Student: What is the target, and where does the binder sit?

Tutor: It is a copper-binding protein from Comamonadaceae, or possibly one domain of it. A 66-residue minibinder lays two helices across its strands and loops, where nonpolar side chains mix with positively charged ones. All structures and binding effects here are computed, not measured.

Student: The target sequence is: MKTGLPSRWAMVMLSMTLVACGESPLPNTTSVSAPTVQALKDAPVMSIALQEVVDTYVLGGTRTDLQRETMTAKLIGSVVVWRFKVYDIAKEDGRYRVVSDLMNGSQPEAVGKLTVVAFVTPNDEQDIQTLLKLTTGSEITVRGKVDGITLRTAIVLSPAELIH

The starting binder, our first working design, is: SEDRKRIVKEALEKFEEFIKNRWAENEGKMSDKELHRLYMLAYEAFNKIKAGGNAEEIFEDFKSKL

The two are predicted to dock like this:
Amino acid sequence: MKTGLPSRWAMVMLSMTLVACGESPLPNTTSVSAPTVQALKDAPVMSIALQEVVDTYVLGGTRTDLQRETMTAKLIGSVVVWRFKVYDIAKEDGRYRVVSDLMNGSQPEAVGKLTVVAFVTPNDEQDIQTLLKLTTGSEITVRGKVDGITLRTAIVLSPAELIH
Amino acid sequence: SEDRKRIVKEALEKFEEFIKNRWAENEGKMSDKELHRLYMLAYEAFNKIKAGGNAEEIFEDFKSKL
């Protein structure tokens, strides 16, 4: 590579252009609390197991940066339906932040754990009562849009809704 | 901006390294409560950096809260 591109590493930079376009680190202020729980109901559900995502992102596992980049490219913005155990719930701005129990990687080399942080918008009063009754260790199923994987520690679902 | 993206990427690496090292220092024996606290504090700190905060100040504040 002898063009104005910075080095032999510039071939990586060309691929990185697609990633940079997809993941602005600072969203615009027009990204207010999400309007589109109804859009979740209409979206096709990506059939990827939560454990496969955990195994891809845990610190110290055997997956490569390329494998994570590939997963990120298809996962961010997708809608998933995942079942997990609740660790904690907090009310935040008309939504409920649901944090899952920690999930271990299945690979023996994995040293970290992942959690799901789901920002659940209740559909009705019954959903609110359900959320208020949940305790640590309760299992729930959510449909949610994958907003990001933070620090290889948390999978963020926003918006999300309860599935009964 | 490109400078903000670079700062965020550098911060990402610094948080990941810190978390991995703290896990190693405890020989993988951190309690779930301790690990949830670490993860939530790191999540909150990293979000402040993504929103434009000073990365070094925020990272040091994060460490001071542990």

Does E16→L + L35→F make the association less stable?

Tutor: Yes, it is predicted to be less stable, so both are dropped. Binder E16, in helix 1, lies against target L151 and R152, and binder L35, in helix 2, against target L102 and K113. The variant cannot be placed reliably. Removing an acid near arginine or adding a bulky ring could be responsible, but this round cannot separate them.

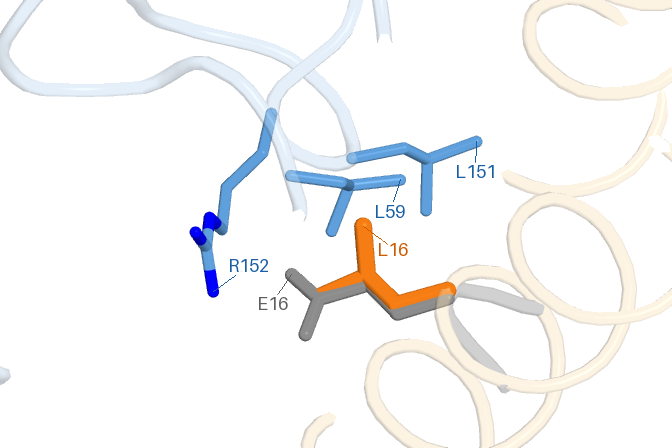
E16→L overlaid on the earlier pose, with the old side chain gray, the new one orange, and target L59, L151 and R152 blue. These views use one predicted model apiece and draw its polar contacts as dashes; some don't hold up in repeat predictions, and the text doesn't count them.

Student: Briefly: K5→Y and binding?

Tutor: No appreciable predicted effect. The binder shifts, but neither lysine nor tyrosine at this helix 1 position keeps a contact with the target. K5 stays.

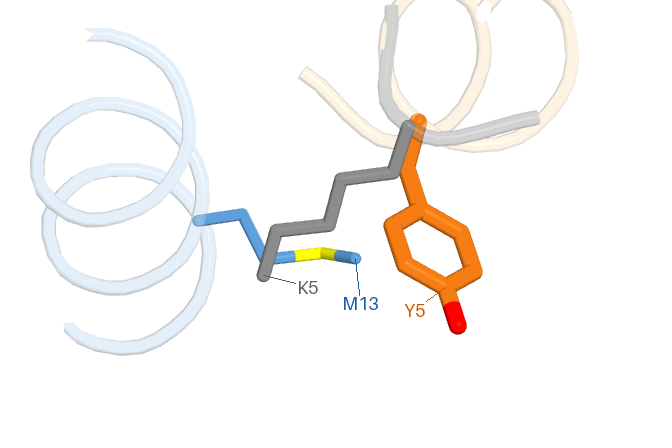
K5→Y and target M13, with the old binder overlaid on the new pose.

Student: I'm worried V8→F might wreck binding. Should I be?

Tutor: No, it seems to leave predicted binding alone. The pose moves, yet the larger ring finds no lasting partner, just like the valine it replaces in helix 1. V8 stays.

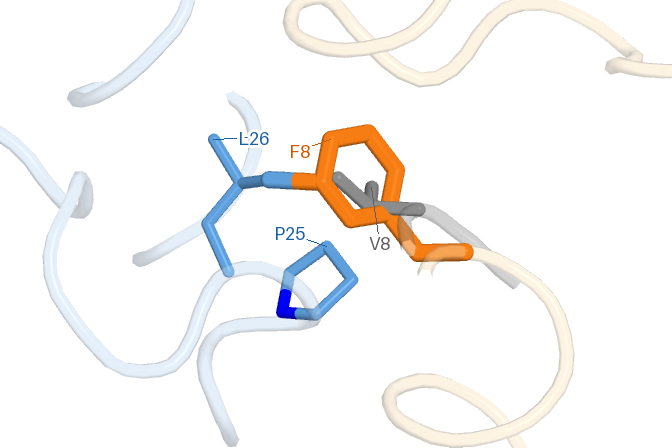
V8→F and target P25 and L26, with the old binder overlaid on the new pose.

Student: If the binder carried F15→W + H36→W, would binding get stronger?

Tutor: No, it is expected to weaken instead. Binder F15 in helix 1 rests on target L151, and binder H36 in helix 2 on target Y87 and L102. With both tryptophans, no trustworthy pose emerges. One or both may be too large for these sites, and neither is kept.

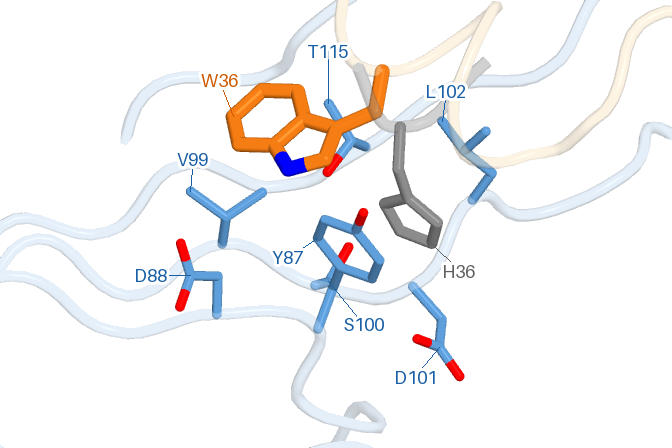
H36→W with target residues including Y87, D101 and L102.

Student: Which way does K5→M shift predicted affinity?

Tutor: Neither way; it is likely unchanged. In a shifted pose, methionine reaches target M13, where lysine has no regular partner. The added nonpolar contact brings no clear benefit, so K5 remains.

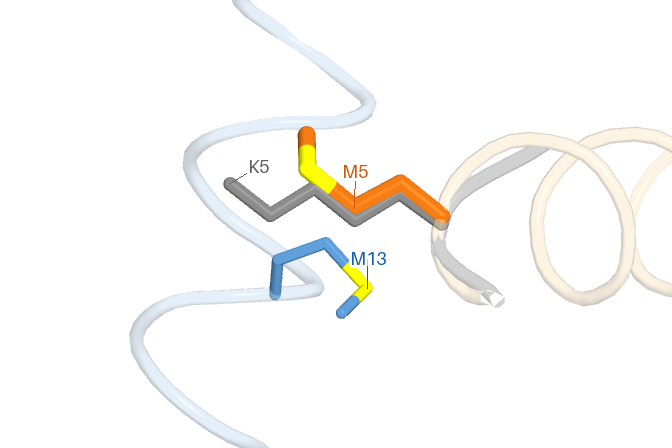
K5→M and target M13, with the old binder overlaid on the new pose.

Student: Is binding better after D32→M, or not?

Tutor: Not better; it is modelled as about equal. Binder D32 in helix 2 touches target L102 and forms a salt bridge with target K113. Methionine keeps only the L102 contact, while the pose shifts and binder K20 meets target L59. Loss and gain may cancel. D32 stays.

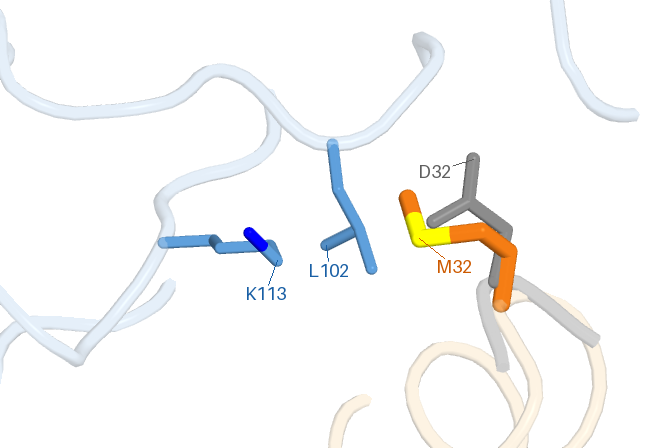
D32→M with target L102 and K113.

Student: Does W23→L make the association less stable?

Tutor: No, it is predicted to become far more stable. Binder W23 in helix 1 leans on target V111 and K113, and leucine retains just V111. The binder resettles: its K20 gains target L59 and its F46 gains target T150, while its M40 leaves target R97. A smaller nonpolar side chain may let the helices sit more comfortably. This becomes the working design.

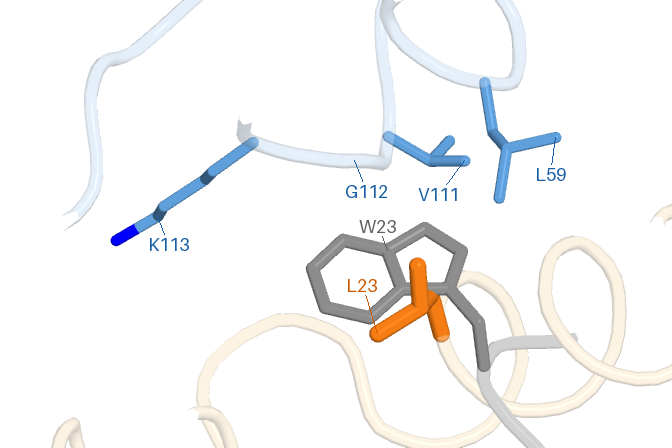
W23→L with target L59, V111, G112 and K113.

Student: Briefly: K20→L and binding?

Tutor: It impairs predicted binding. Binder K20 in helix 1 lies along target L59 and G60. Leucine touches L59 and V111 instead, and binder F46 loses target T150. Lysine's long, flexible chain may suit this loop better than a branched one, so K20 is retained.

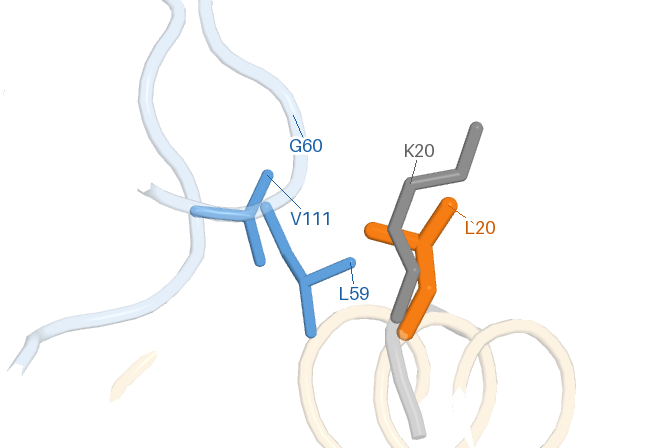
K20→L with target L59, G60 and V111.

Student: Should I worry that L23→E might wreck binding?

Tutor: Yes, binding is predicted to worsen. Leucine sits against target V111, whereas glutamate only grazes V111, G112 and K113. The pose moves, and binder F46 loses target T150. No salt bridge forms with the nearby lysine, so the acid probably sacrifices nonpolar packing without compensation. L23 stays.

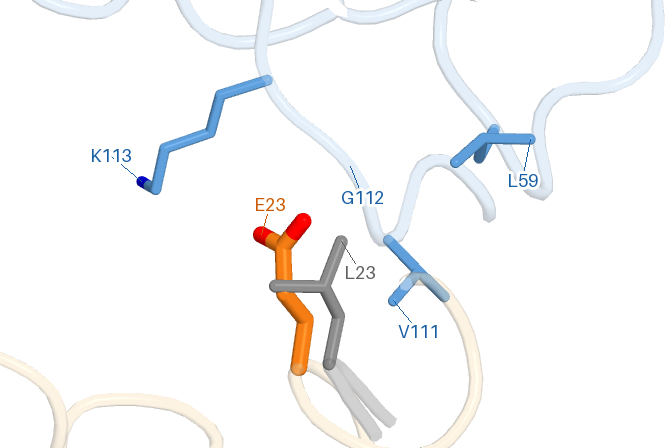
L23→E with target L59, V111, G112 and K113.

Student: If the binder carried E2→D, would binding get stronger?

Tutor: No, computed binding stays about the same. Neither acid, at the start of helix 1, engages the target consistently. Binder L12 slips off target L151 without evident cost. The replacement is set aside.

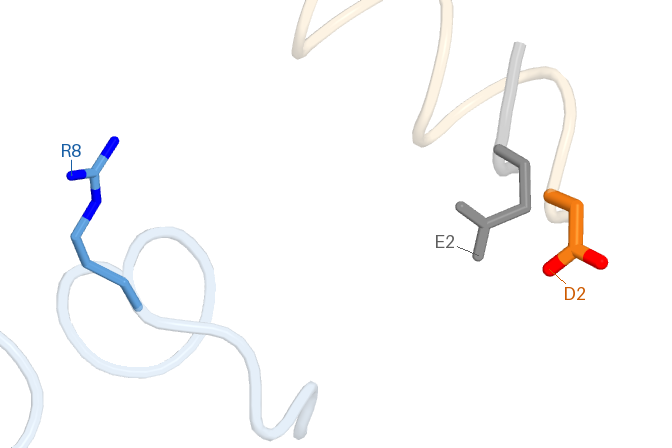
E2→D with target R8.

Student: Predict the direction in which L35→I shifts affinity.

Tutor: Upward; predicted affinity rises. Both isomers contact target L102 and K113, but isoleucine branches nearer the backbone. The pose adjusts, and binder Y43 now presses against target T153 and hydrogen-bonds to it. Meanwhile binder L23, H36 and F46 lose target V111, D101 and T150, respectively. The gain plausibly comes from this reseating. I35 joins L23 in the working design.

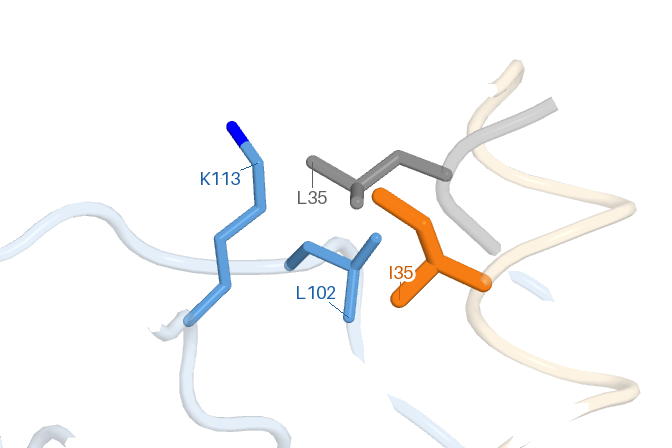
L35→I with target L102 and K113.

Student: Is binding better after Y39→L, or not?

Tutor: Not better; the prediction is essentially unchanged. Binder Y39 in helix 2 contacts target L102, K113 and T153 and hydrogen-bonds to the K113 backbone. Leucine gives up that bond and L102. As the pose shifts, binder L23, H36 and M40 pick up target G112, D101 and V99, respectively, while binder Y43 loses target T153. The exchanges seem to balance, and the working design keeps Y39.

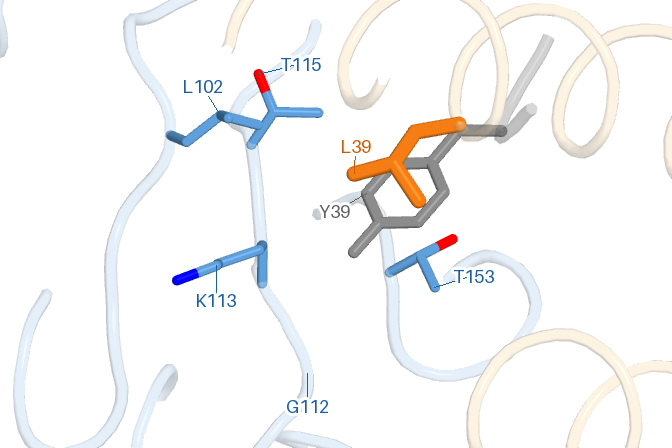
Y39→L with target residues including L102, K113 and T153.

Student: Does K50→M make the association less stable?

Tutor: No, modelled stability is about the same. Binder K50 in helix 2 just brushes target S15, while methionine settles against target V12. That contact lies outside the main patch and apparently adds little. K50 stays.

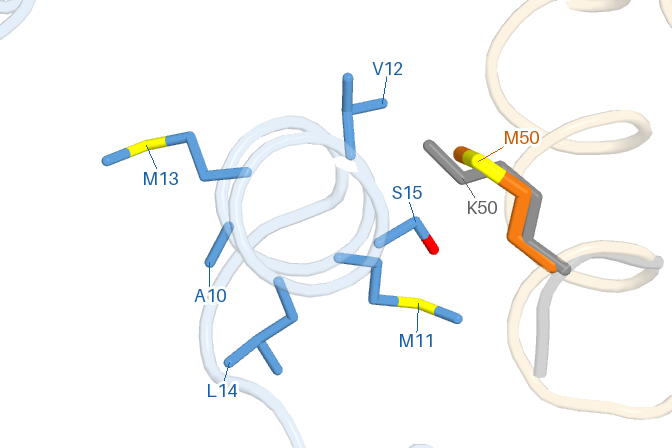
K50→M with target residues including V12 and S15.

Student: Briefly: K9→Q + I19→A and binding?

Tutor: They impair predicted binding severely. In helix 1, binder K9 has no stable partner, and glutamine only skims target W9. Binder I19 nestles against target L59 and T153, whereas alanine hardly reaches L59. The pose shifts, binder F15 loses target L151, and binder Y43 loses its packing and hydrogen bond with target T153. Removing isoleucine's nonpolar bulk is the likelier cause, although neither replacement is tested alone. Both are dropped.

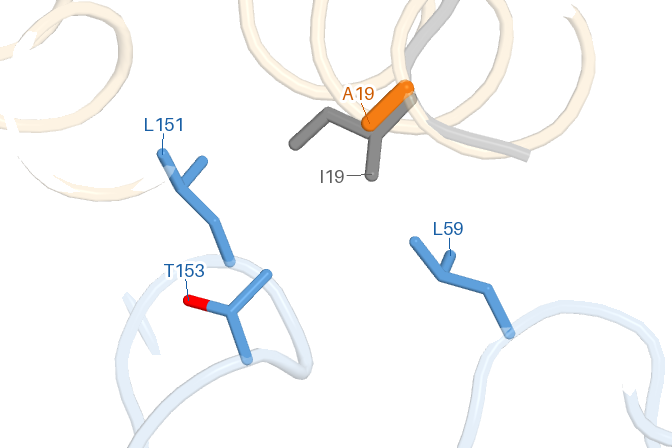
I19→A with target L59, L151 and T153.

Student: I'm worried L12→E + Y39→L might wreck binding. Should I be?

Tutor: No, the pair is predicted to enhance it, and both enter the working design. Binder position 12, in helix 1, only grazes target L151 as either residue. Binder L39 again keeps target K113 and T153, without L102 or the backbone hydrogen bond. In the shifted pose, binder L23 gains target G112, binder H36 gains target D101, and binder Y43 trades target T153 for V156.

Since Y39→L alone is neutral on the same design, L12→E appears to make the difference, at least alongside L39. Glutamate may suit a position that is scarcely buried by the target, but its contacts do not explain the gain.

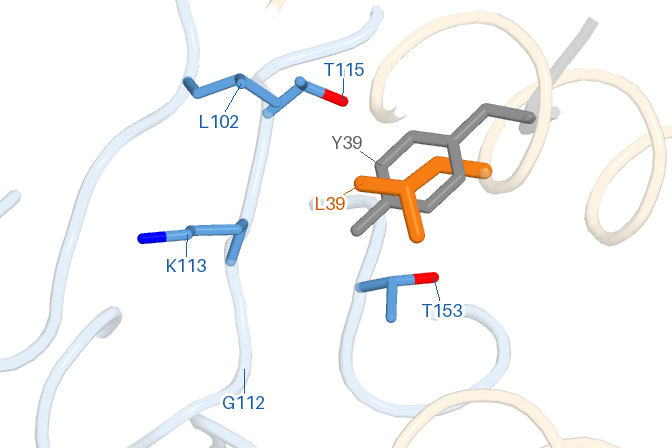
Y39→L with target L102, G112, K113, T115 and T153.

Student: If the binder carried M40→F, would binding get stronger?

Tutor: No, it is expected to stay about level. In the working design, M40 in helix 2 lies against target R97, which phenylalanine scarcely reaches. Binder Y43 loses target V156, and binder E44 loses its salt bridge to target R97. Those losses appear tolerable, but M40 remains.

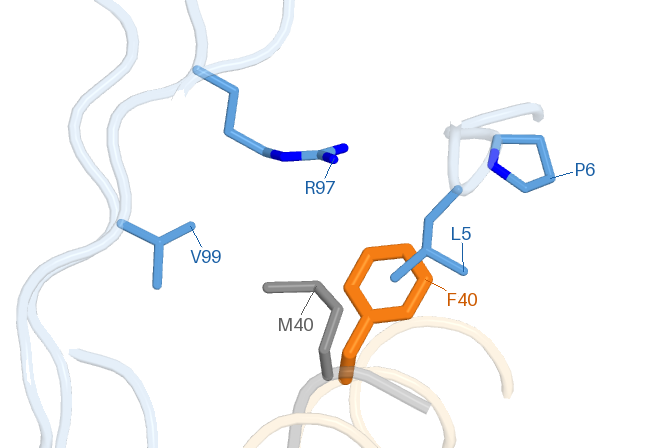
M40→F with target residues including R97 and V99.

Student: Which way does E16→R + K50→E shift affinity?

Tutor: Neither way, by the prediction. Arginine keeps binder E16's contacts with target L59, L151 and R152, but brings its positive charge close to R152. Binder position 50 swaps packing on target W9 for a salt bridge with target R8, and binder M40 gains target V99. Repulsion and attraction may offset each other, or both may be minor. Neither replacement is kept.

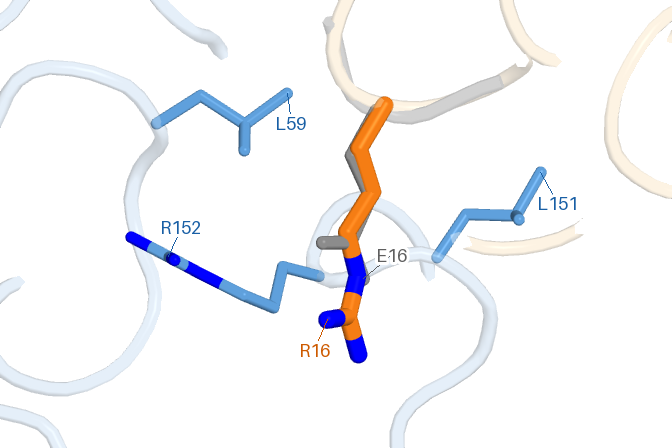
E16→R with target L59, L151 and R152.

Student: Is binding better after E27→R, or not?

Tutor: Not better; computed binding is much the same. Binder E27, in the loop between the two helices, has no persistent contact. Arginine hydrogen-bonds to the backbone of target P108, and binder M40 gains target V99. A peripheral bond may be worth little in competition with water. E27 stays.

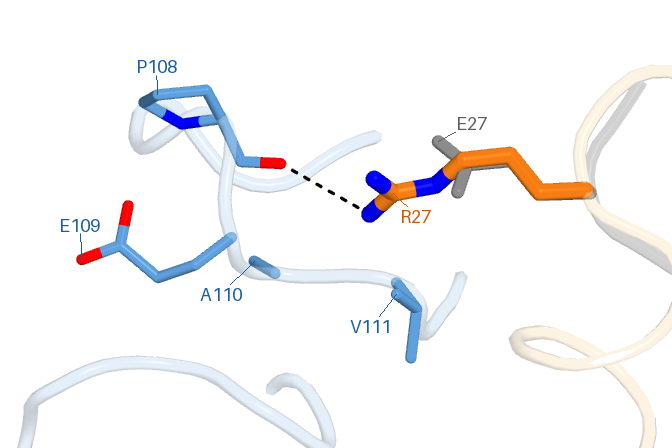
E27→R with target P108, E109, A110 and V111.

Student: Which design ranks best overall?

Tutor: The one carrying L12→E + W23→L + L35→I + Y39→L. It is predicted to bind far better than the start, with a confidently modelled interface. Its sequence is: SEDRKRIVKEAEEKFEEFIKNRLAENEGKMSDKEIHRLLMLAYEAFNKIKAGGNAEEIFEDFKSKL

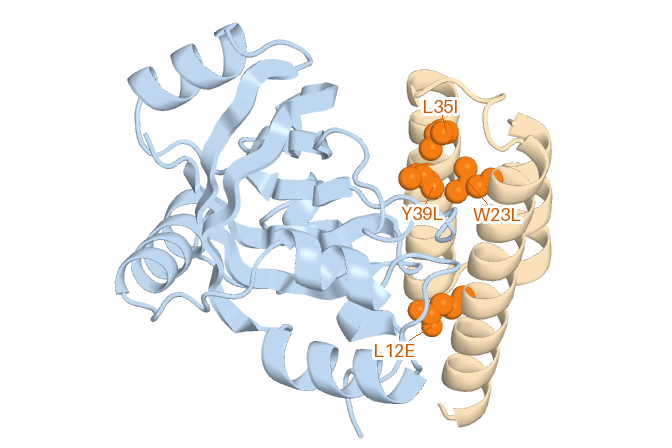
The final complex, with the target pale blue, the binder pale orange, and side chains that differ from the start as orange spheres.

Student: So what does this target want from a binder?

Tutor: The predictions favor a largely nonpolar face across two helices. From helix 1, binder F15 and E16 cover target L151, while binder I19 and K20 meet target L59. From helix 2, binder I35, H36 and L39 cover the region around target L102 and K113. Binder Y43 lies on target T150, A154 and V156, and binder F46 on target L151.

On the binder, they favor medium-sized aliphatic side chains: leucine over tryptophan or glutamate at 23, and isoleucine over leucine at 35. Leucine at 39 is favored together with glutamate at 12. Lysine outranks leucine at 20, and keeping isoleucine's bulk at 19 looks prudent, though that evidence comes from a pair.

They disfavor E16→L + L35→F and F15→W + H36→W, which suggests caution about enlarging residues already in the interface. New contacts from outlying binder positions 5, 27 and 50 bring no clear predicted gain. Overall, the predictions favor a good fit in the central patch over extra contacts around its edge.